# Redesigning a minibinder for an Enterobacteriaceae prophage protein

The target is a prophage protein from Enterobacteriaceae.

Target sequence: MRDDRFNSLKQEFSGVPDDAADALSSISEIMRVAFFFLCTDERRDTGLNILDIAANYADFVTEAVLRKTTDGD

Starting binder: MAFFERYSERDRAEAARLAGELLDAARSGDLALVRRRARRFRDFDRAHGGHPSPLRDVMKLLVYILLRRRNGPEAVPPEVLRRARRRLARIARQ

Modelled complex:
Amino acid sequence: MRDDRFNSLKQEFSGVPDDAADALSSISEIMRVAFFFLCTDERRDTGLNILDIAANYADFVTEAVLRKTTDGD
Amino acid sequence: MAFFERYSERDRAEAARLAGELLDAARSGDLALVRRRARRFRDFDRAHGGHPSPLRDVMKLLVYILLRRRNGPEAVPPEVLRRARRRLARIARQ
Repeated sequence: MRDDRFNSLKQEFSGVPDDAADALSSISEIMRVAFFFLCTDERRDTGLNILDIAANYADFVTEAVLRKTTDGD
Repeated sequence: MAFFERYSERDRAEAARLAGELLDAARSGDLALVRRRARRFRDFDRAHGGHPSPLRDVMKLLVYILLRRRNGPEAVPPEVLRRARRRLARIARQ
């Protein structure tokens, strides 16, 4: 992942816990809300936006974990 | 079934509308509008049980993320995000 993209995600998710277990639990609940909206006619776009947040959060946590492992060497 | 089982089908549609309007307000970055829409959503949720709801906790987290996306990281302090996420994780584990 490019540094400018990671810095953008870090700004967006700064302060949100980035350990894998807590992040996956939160992502699961966010996706359930996204699914709820995706099943409505009037709010499908809302569901897509929430799913985008979940995907970006997953990208952030994945890269943050990888960089911590690399930096810890 | 977790978040929305407590609502009738008509009430689910209303919940979706109110929650969607709150998220729209958050995407716009208008804090006063977010406050007004959050009150409407909270009042609706209280009328249908008045107890903590996983939907409300997820909505808080989403609103805070959207506000930071629009207005920058200082719009919502990191401690507020950690608290909202921690409550959500606890509820998910039962």

All structures and outcomes here come from computer predictions and may not reflect real binding.

## F to L at positions 3 and 4, G to T at position 20

With L3 and L4 in the binder's first helix and T20 in its second, the predicted interface was plausibly more stable. L3 traded the target's E29 and R32 for F36 while keeping V33, and L4 added C39 to its contact with F36. Where glycine had offered no side chain, T20 hydrogen-bonded to the target's T46. These gains may have outweighed a lost salt bridge between binder D24 and target R43. This variant became the current lead.

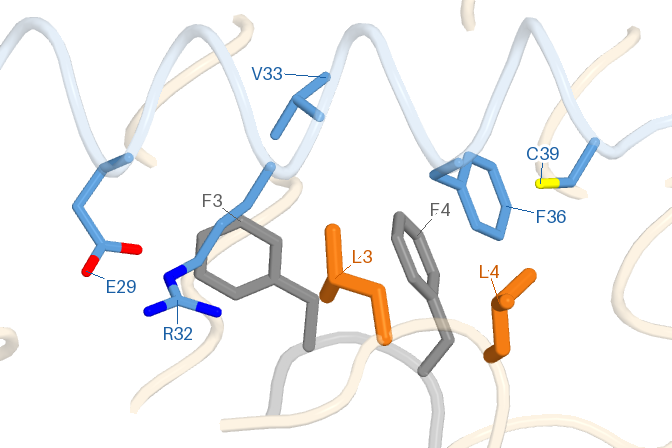
F to L at positions 3 and 4 near target V33, F36 and C39, with old side chains gray, new ones orange and target residues blue. Throughout, dashed lines are the polar contacts of just the one model drawn; the text goes by what most predictions agree on, which may be fewer bonds.

## L to W at position 3, A to W at position 16

The predicted effect of these two tryptophans was strongly unfavorable for binding. L3 had rested on the target's V33 and F36, and A16 on its F37, T40 and R43, but the variant had no reliable placement. One or both large ring systems may have crowded the interface.

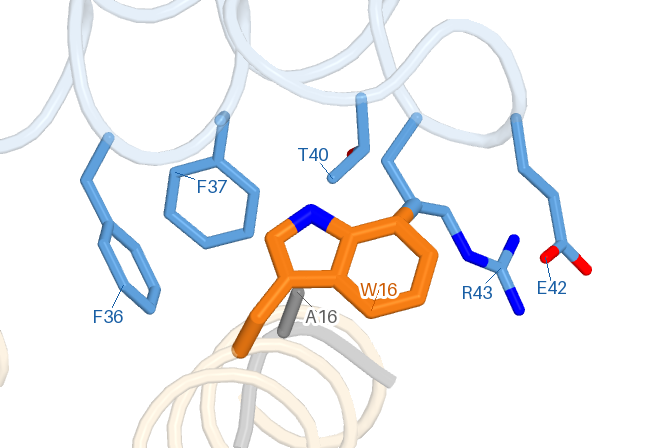
A to W at position 16, near target F36, F37, T40 and R43.

## L to F at positions 3 and 61

With F3 and F61 in the binder, predicted target engagement improved over the current lead. In the fourth helix, L61 had touched only the target's I30, whereas F61 also reached F13 and Y57. The restored F3 kept target V33 but lost F36. The likelier source of the gain was therefore F61, a ring suited to a partly aromatic patch, though it was not tested alone. Both changes were carried forward.

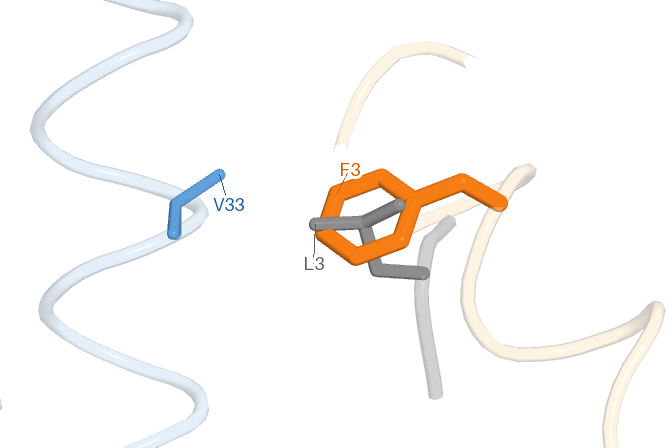
L to F at position 3 beside target V33, with the old binder laid onto the new pose.

## V to A at position 58, R to A at position 85

Predicted binding deteriorated sharply after these two changes, and the binder found no dependable pose. V58 had nestled against the target's E29, I30 and V33. R85, in the fifth helix, had lain along target V16 and P17, hydrogen-bonding to the P17 backbone and Y57. Alanine was probably too short to fill in at one or both sites.

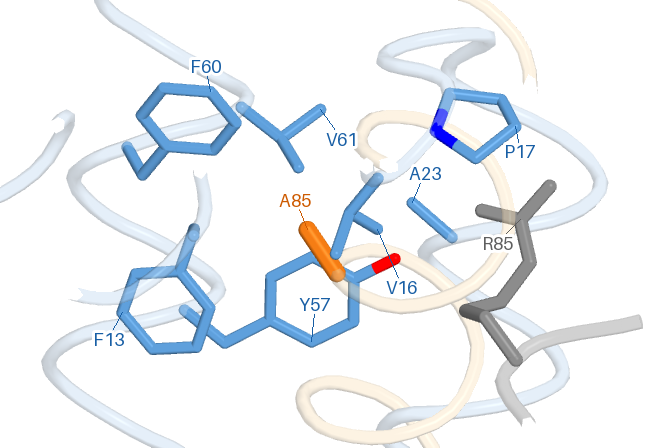
R to A at position 85, laid onto the earlier pose near target V16, P17 and Y57.

## L to F at position 23, R to A at position 27

Checked in silico, this pair of second-helix changes looked like a wash. F23 added the target's T46 and N49 to leucine's contact with I50, but binder T20 lost its hydrogen bond to T46, perhaps cancelling the gain. R27 had only grazed target N49, so alanine had little to lose. The current lead stayed.

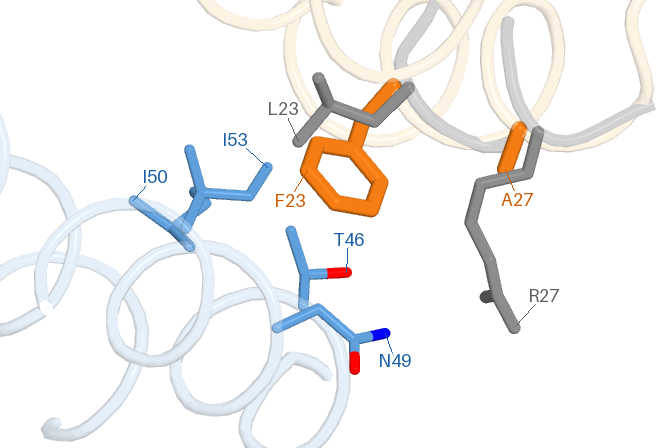
L to F at position 23 and R to A at position 27, near target T46, N49 and I50.

## V to R at position 58, F to A at position 61, P to H at position 78

Together, these changes were a major predicted setback, with no trustworthy pose. R58 put a long, charged side chain where valine had fitted against the target's I30 and V33, and A61 removed the ring that met its F13, I30 and Y57. Either seemed a likelier cause than replacing P78, which had only brushed target S14 and G15.

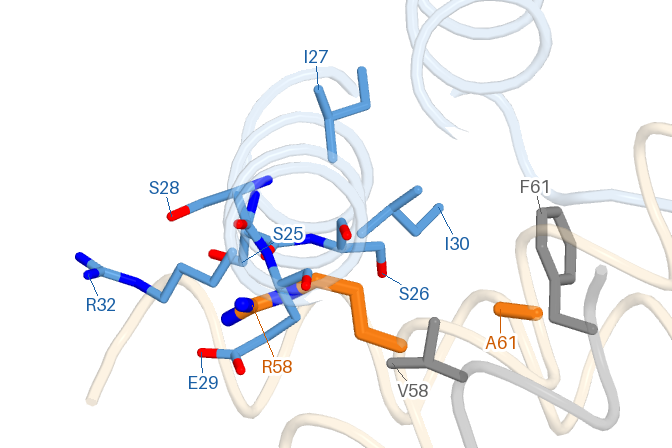
V to R at position 58 and F to A at position 61, laid onto the earlier pose near target S26, E29 and I30.

## P to E at position 73, R to V at position 85

The modelled interface with binder E73 and V85 was plausibly far less stable, and no convincing pose emerged. P73, in a loop, had leaned on the target's Q11, and glutamate may have loosened that loop or been repelled by nearby target E12. Valine's side chain also could not replace R85's hydrogen bonds.

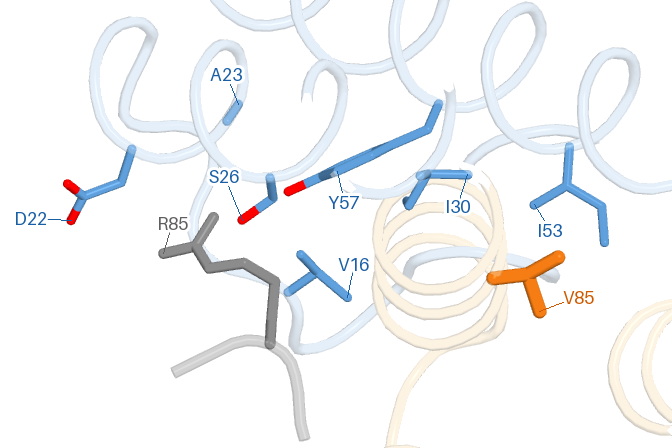
R to V at position 85, laid onto the earlier pose near target V16, S26 and Y57.

## F to L at position 61, L to N at position 62, R to Q at position 93

The computed effect of this trio was very unfavorable for binding, leaving the pose uncertain. Leucine at 61 had been tolerated earlier, so suspicion fell mostly on the other two changes. N62 placed a polar amide where leucine had met the target's I50 and I53, and Q93 removed the charge that had paired with its D22.

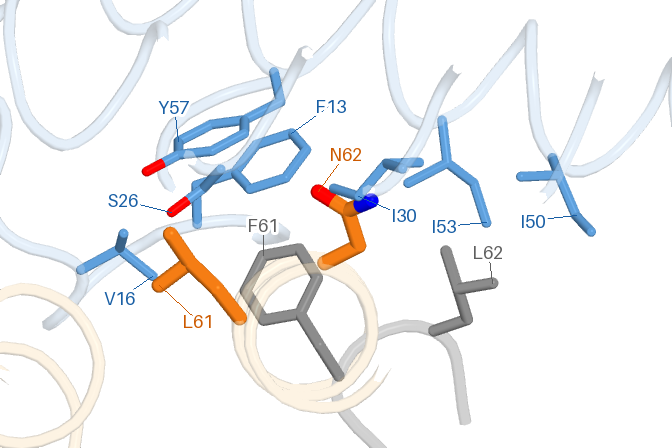
F to L at position 61 and L to N at position 62, laid onto the earlier pose near target I30, I50 and I53.

## A to Y at position 16, R to K at position 69, R to V at position 85

These three changes reduced predicted target engagement relative to the current lead. Y16 added contacts with the target's T40 and R43 and hydrogen-bonded to its F36 backbone, while binder T20 lost its bond to T46. K69 kept arginine's salt bridge to target E12 but not the one to D52. V85 still touched target V16 and P17, exchanging its hydrogen bonds to P17 and Y57 for one from its backbone to S26. The polar losses may have outweighed the extra packing.

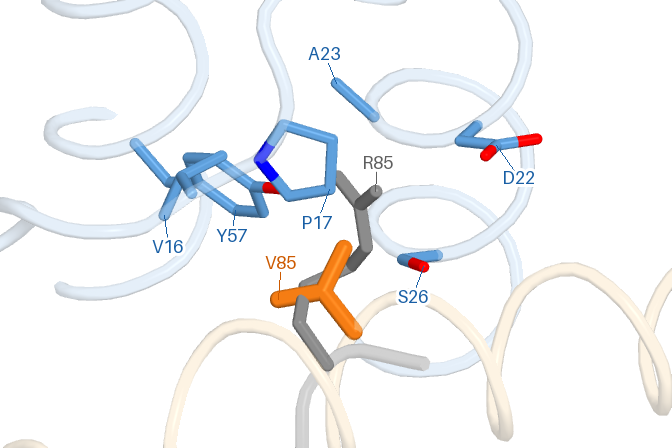
R to V at position 85, near target V16, P17, S26 and Y57.

## M to Y at position 1, R to Q at position 85

Predicted binding remained comparable with binder Y1 and Q85. M1 had touched the target's R32, F35 and F36, whereas tyrosine only skimmed R32. Q85 stayed against target V16 and P17 and hydrogen-bonded to S26, Y57 and the D22 backbone. This suggested that reach and hydrogen bonding mattered more than charge at 85. Neither change was kept.

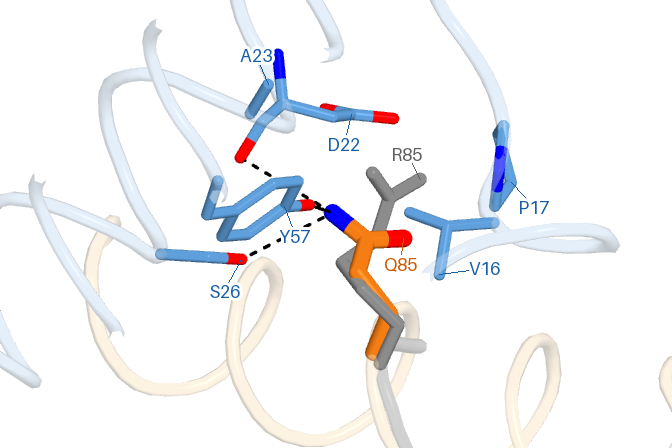
R to Q at position 85, near target V16, P17, D22, S26 and Y57.

## P to K at position 73, R to M at position 82

In silico, this pair looked like a severe downgrade. P73 had touched the target's Q11 and R82 its P17, but neither replacement held a lasting contact. The binder shifted, and its R68 lost hydrogen bonds to the target backbone at E12 and S14. Both charges at 73 had now accompanied large losses, hinting that proline's rigidity mattered, although neither was tried alone.

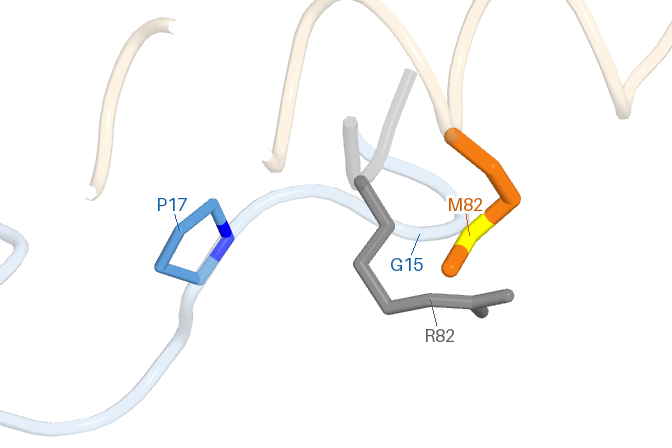
R to M at position 82, near target G15 and P17.

## R to L at position 69, L to V at position 81

These two changes amounted to a large predicted setback, and the binder could not be placed with confidence. Leucine could not make R69's salt bridges to the target's E12 and D52. Valine was also shorter than L81, which had reached target F13 and V16. Either loss could have been responsible.

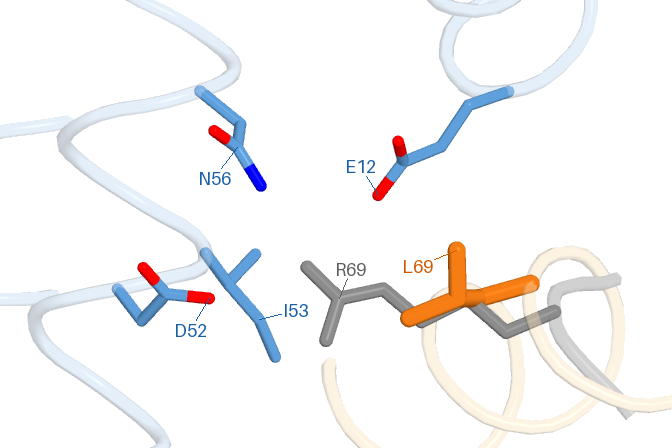
R to L at position 69, near target E12, D52 and I53.

## L to Y at position 23, F to Y at position 61

With these two tyrosines, the predicted interface was plausibly much less stable. Y23 behaved like the tolerated F23, touching the target's T46, N49 and I50 while binder T20 lost its hydrogen bond. Y61 kept target I30 but traded F13 and Y57 for V16, and binder I65 came away from target E12 and I53. The added hydroxyl at 61, perhaps hard to bury, was the stronger suspect.

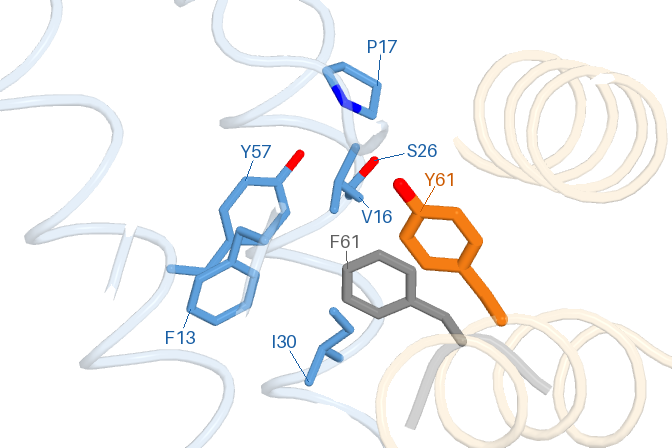
F to Y at position 61, near target F13, V16, I30 and Y57.

## A to G at position 13, R to S at position 82

The predicted effect of binder G13 and S82 was favorable for binding. A13 had made no lasting target contact, and glycine only grazed R43. R82 had rested on the target's P17, while serine just brushed G15 and P17. Elsewhere, binder R85 gained packing against target Y57 and binder L88 against target E29. The smaller residues may have let the fifth helix settle, but their own contacts did not explain the gain. This variant became the current lead.

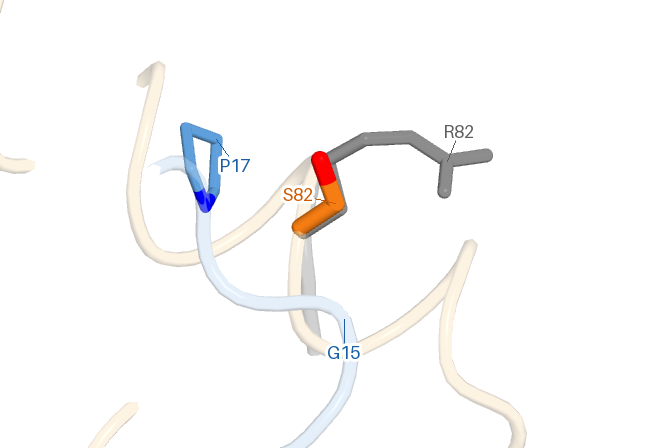
R to S at position 82, near target G15 and P17.

## L to F at position 62, I to L at position 65

Modelled target engagement fell far below the current lead's after these fourth-helix changes. F62 kept the target's I53 but swapped I50 for I30 and A54. L65 also kept I53, losing isoleucine's contacts with target E12 and F13. Both replacements were hydrophobic, so shape probably mattered here as well as oiliness.

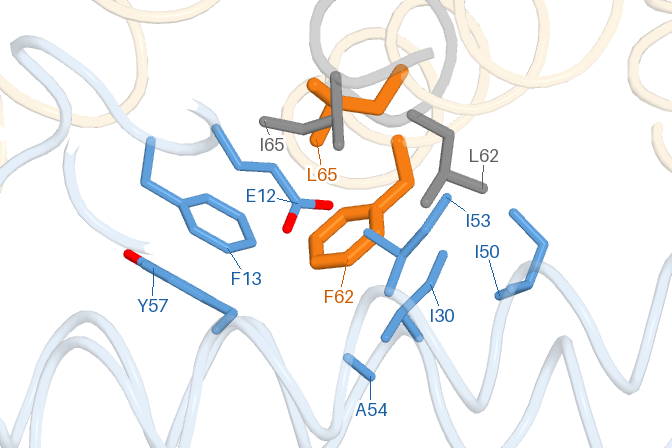
L to F at position 62 and I to L at position 65, near target F13, I30, I50 and I53.

## F to G at position 61, R to L at position 69

Predicted binding deteriorated steeply with binder G61 and L69, and no credible pose remained. Glycine removed the ring that had met the target's F13, I30 and Y57, and may have weakened the helix. Leucine again gave up the salt bridges to target E12 and D52.

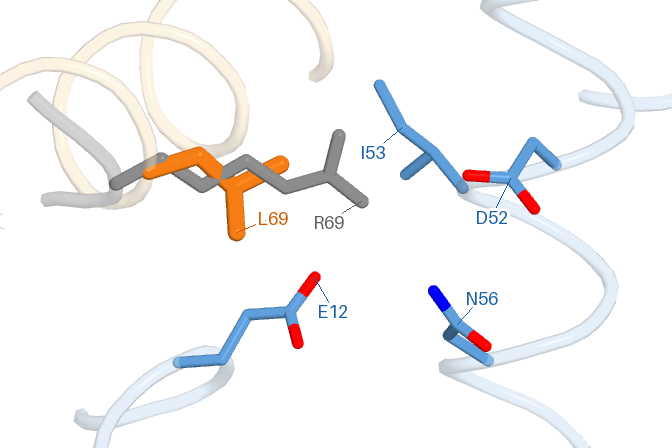
R to L at position 69, near target E12, D52, I53 and N56.

## The final design and what this target wants

The best design came from A to G at position 13 and R to S at position 82, and it also carried L4, T20 and F61. Its interface was confidently modelled, and its predicted binding was far better than the starting binder's.

Final binder: MAFLERYSERDRGEAARLATELLDAARSGDLALVRRRARRFRDFDRAHGGHPSPLRDVMKFLVYILLRRRNGPEAVPPEVLSRARRRLARIARQ

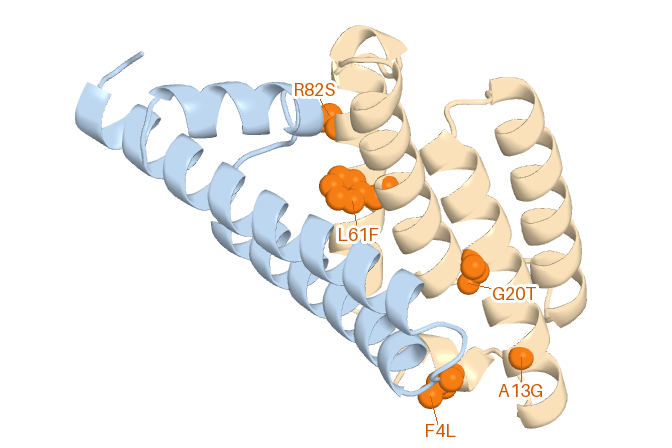
The final complex, with the target pale blue, the binder pale orange and side chains that differ from the start as orange spheres.

The predictions favored a closely fitted hydrophobic core on the binder's fourth helix: V58 against the target's I30 and V33, F61 against its F13, I30 and Y57, L62 against its I50 and I53, and I65 against its F13 and I53. Binder L4, A16, A19 and L81 extended this packing to target F36, F37 and V16.

Around that core, they favored R69 bridging target E12 and D52, R68 bonding to the backbone at target E12 and S14, and R93 pairing with target D22. Position 85 appeared to need a long hydrogen-bonding side chain, R or Q. The best design kept proline at 73 and had small residues at 13 and 82.

The predictions argued against shrinking or reshaping the core, putting polar groups in it, removing the charge at 69, or pairing tryptophans at 3 and 16. Because every variant combined changes, each single-position preference remains an inference.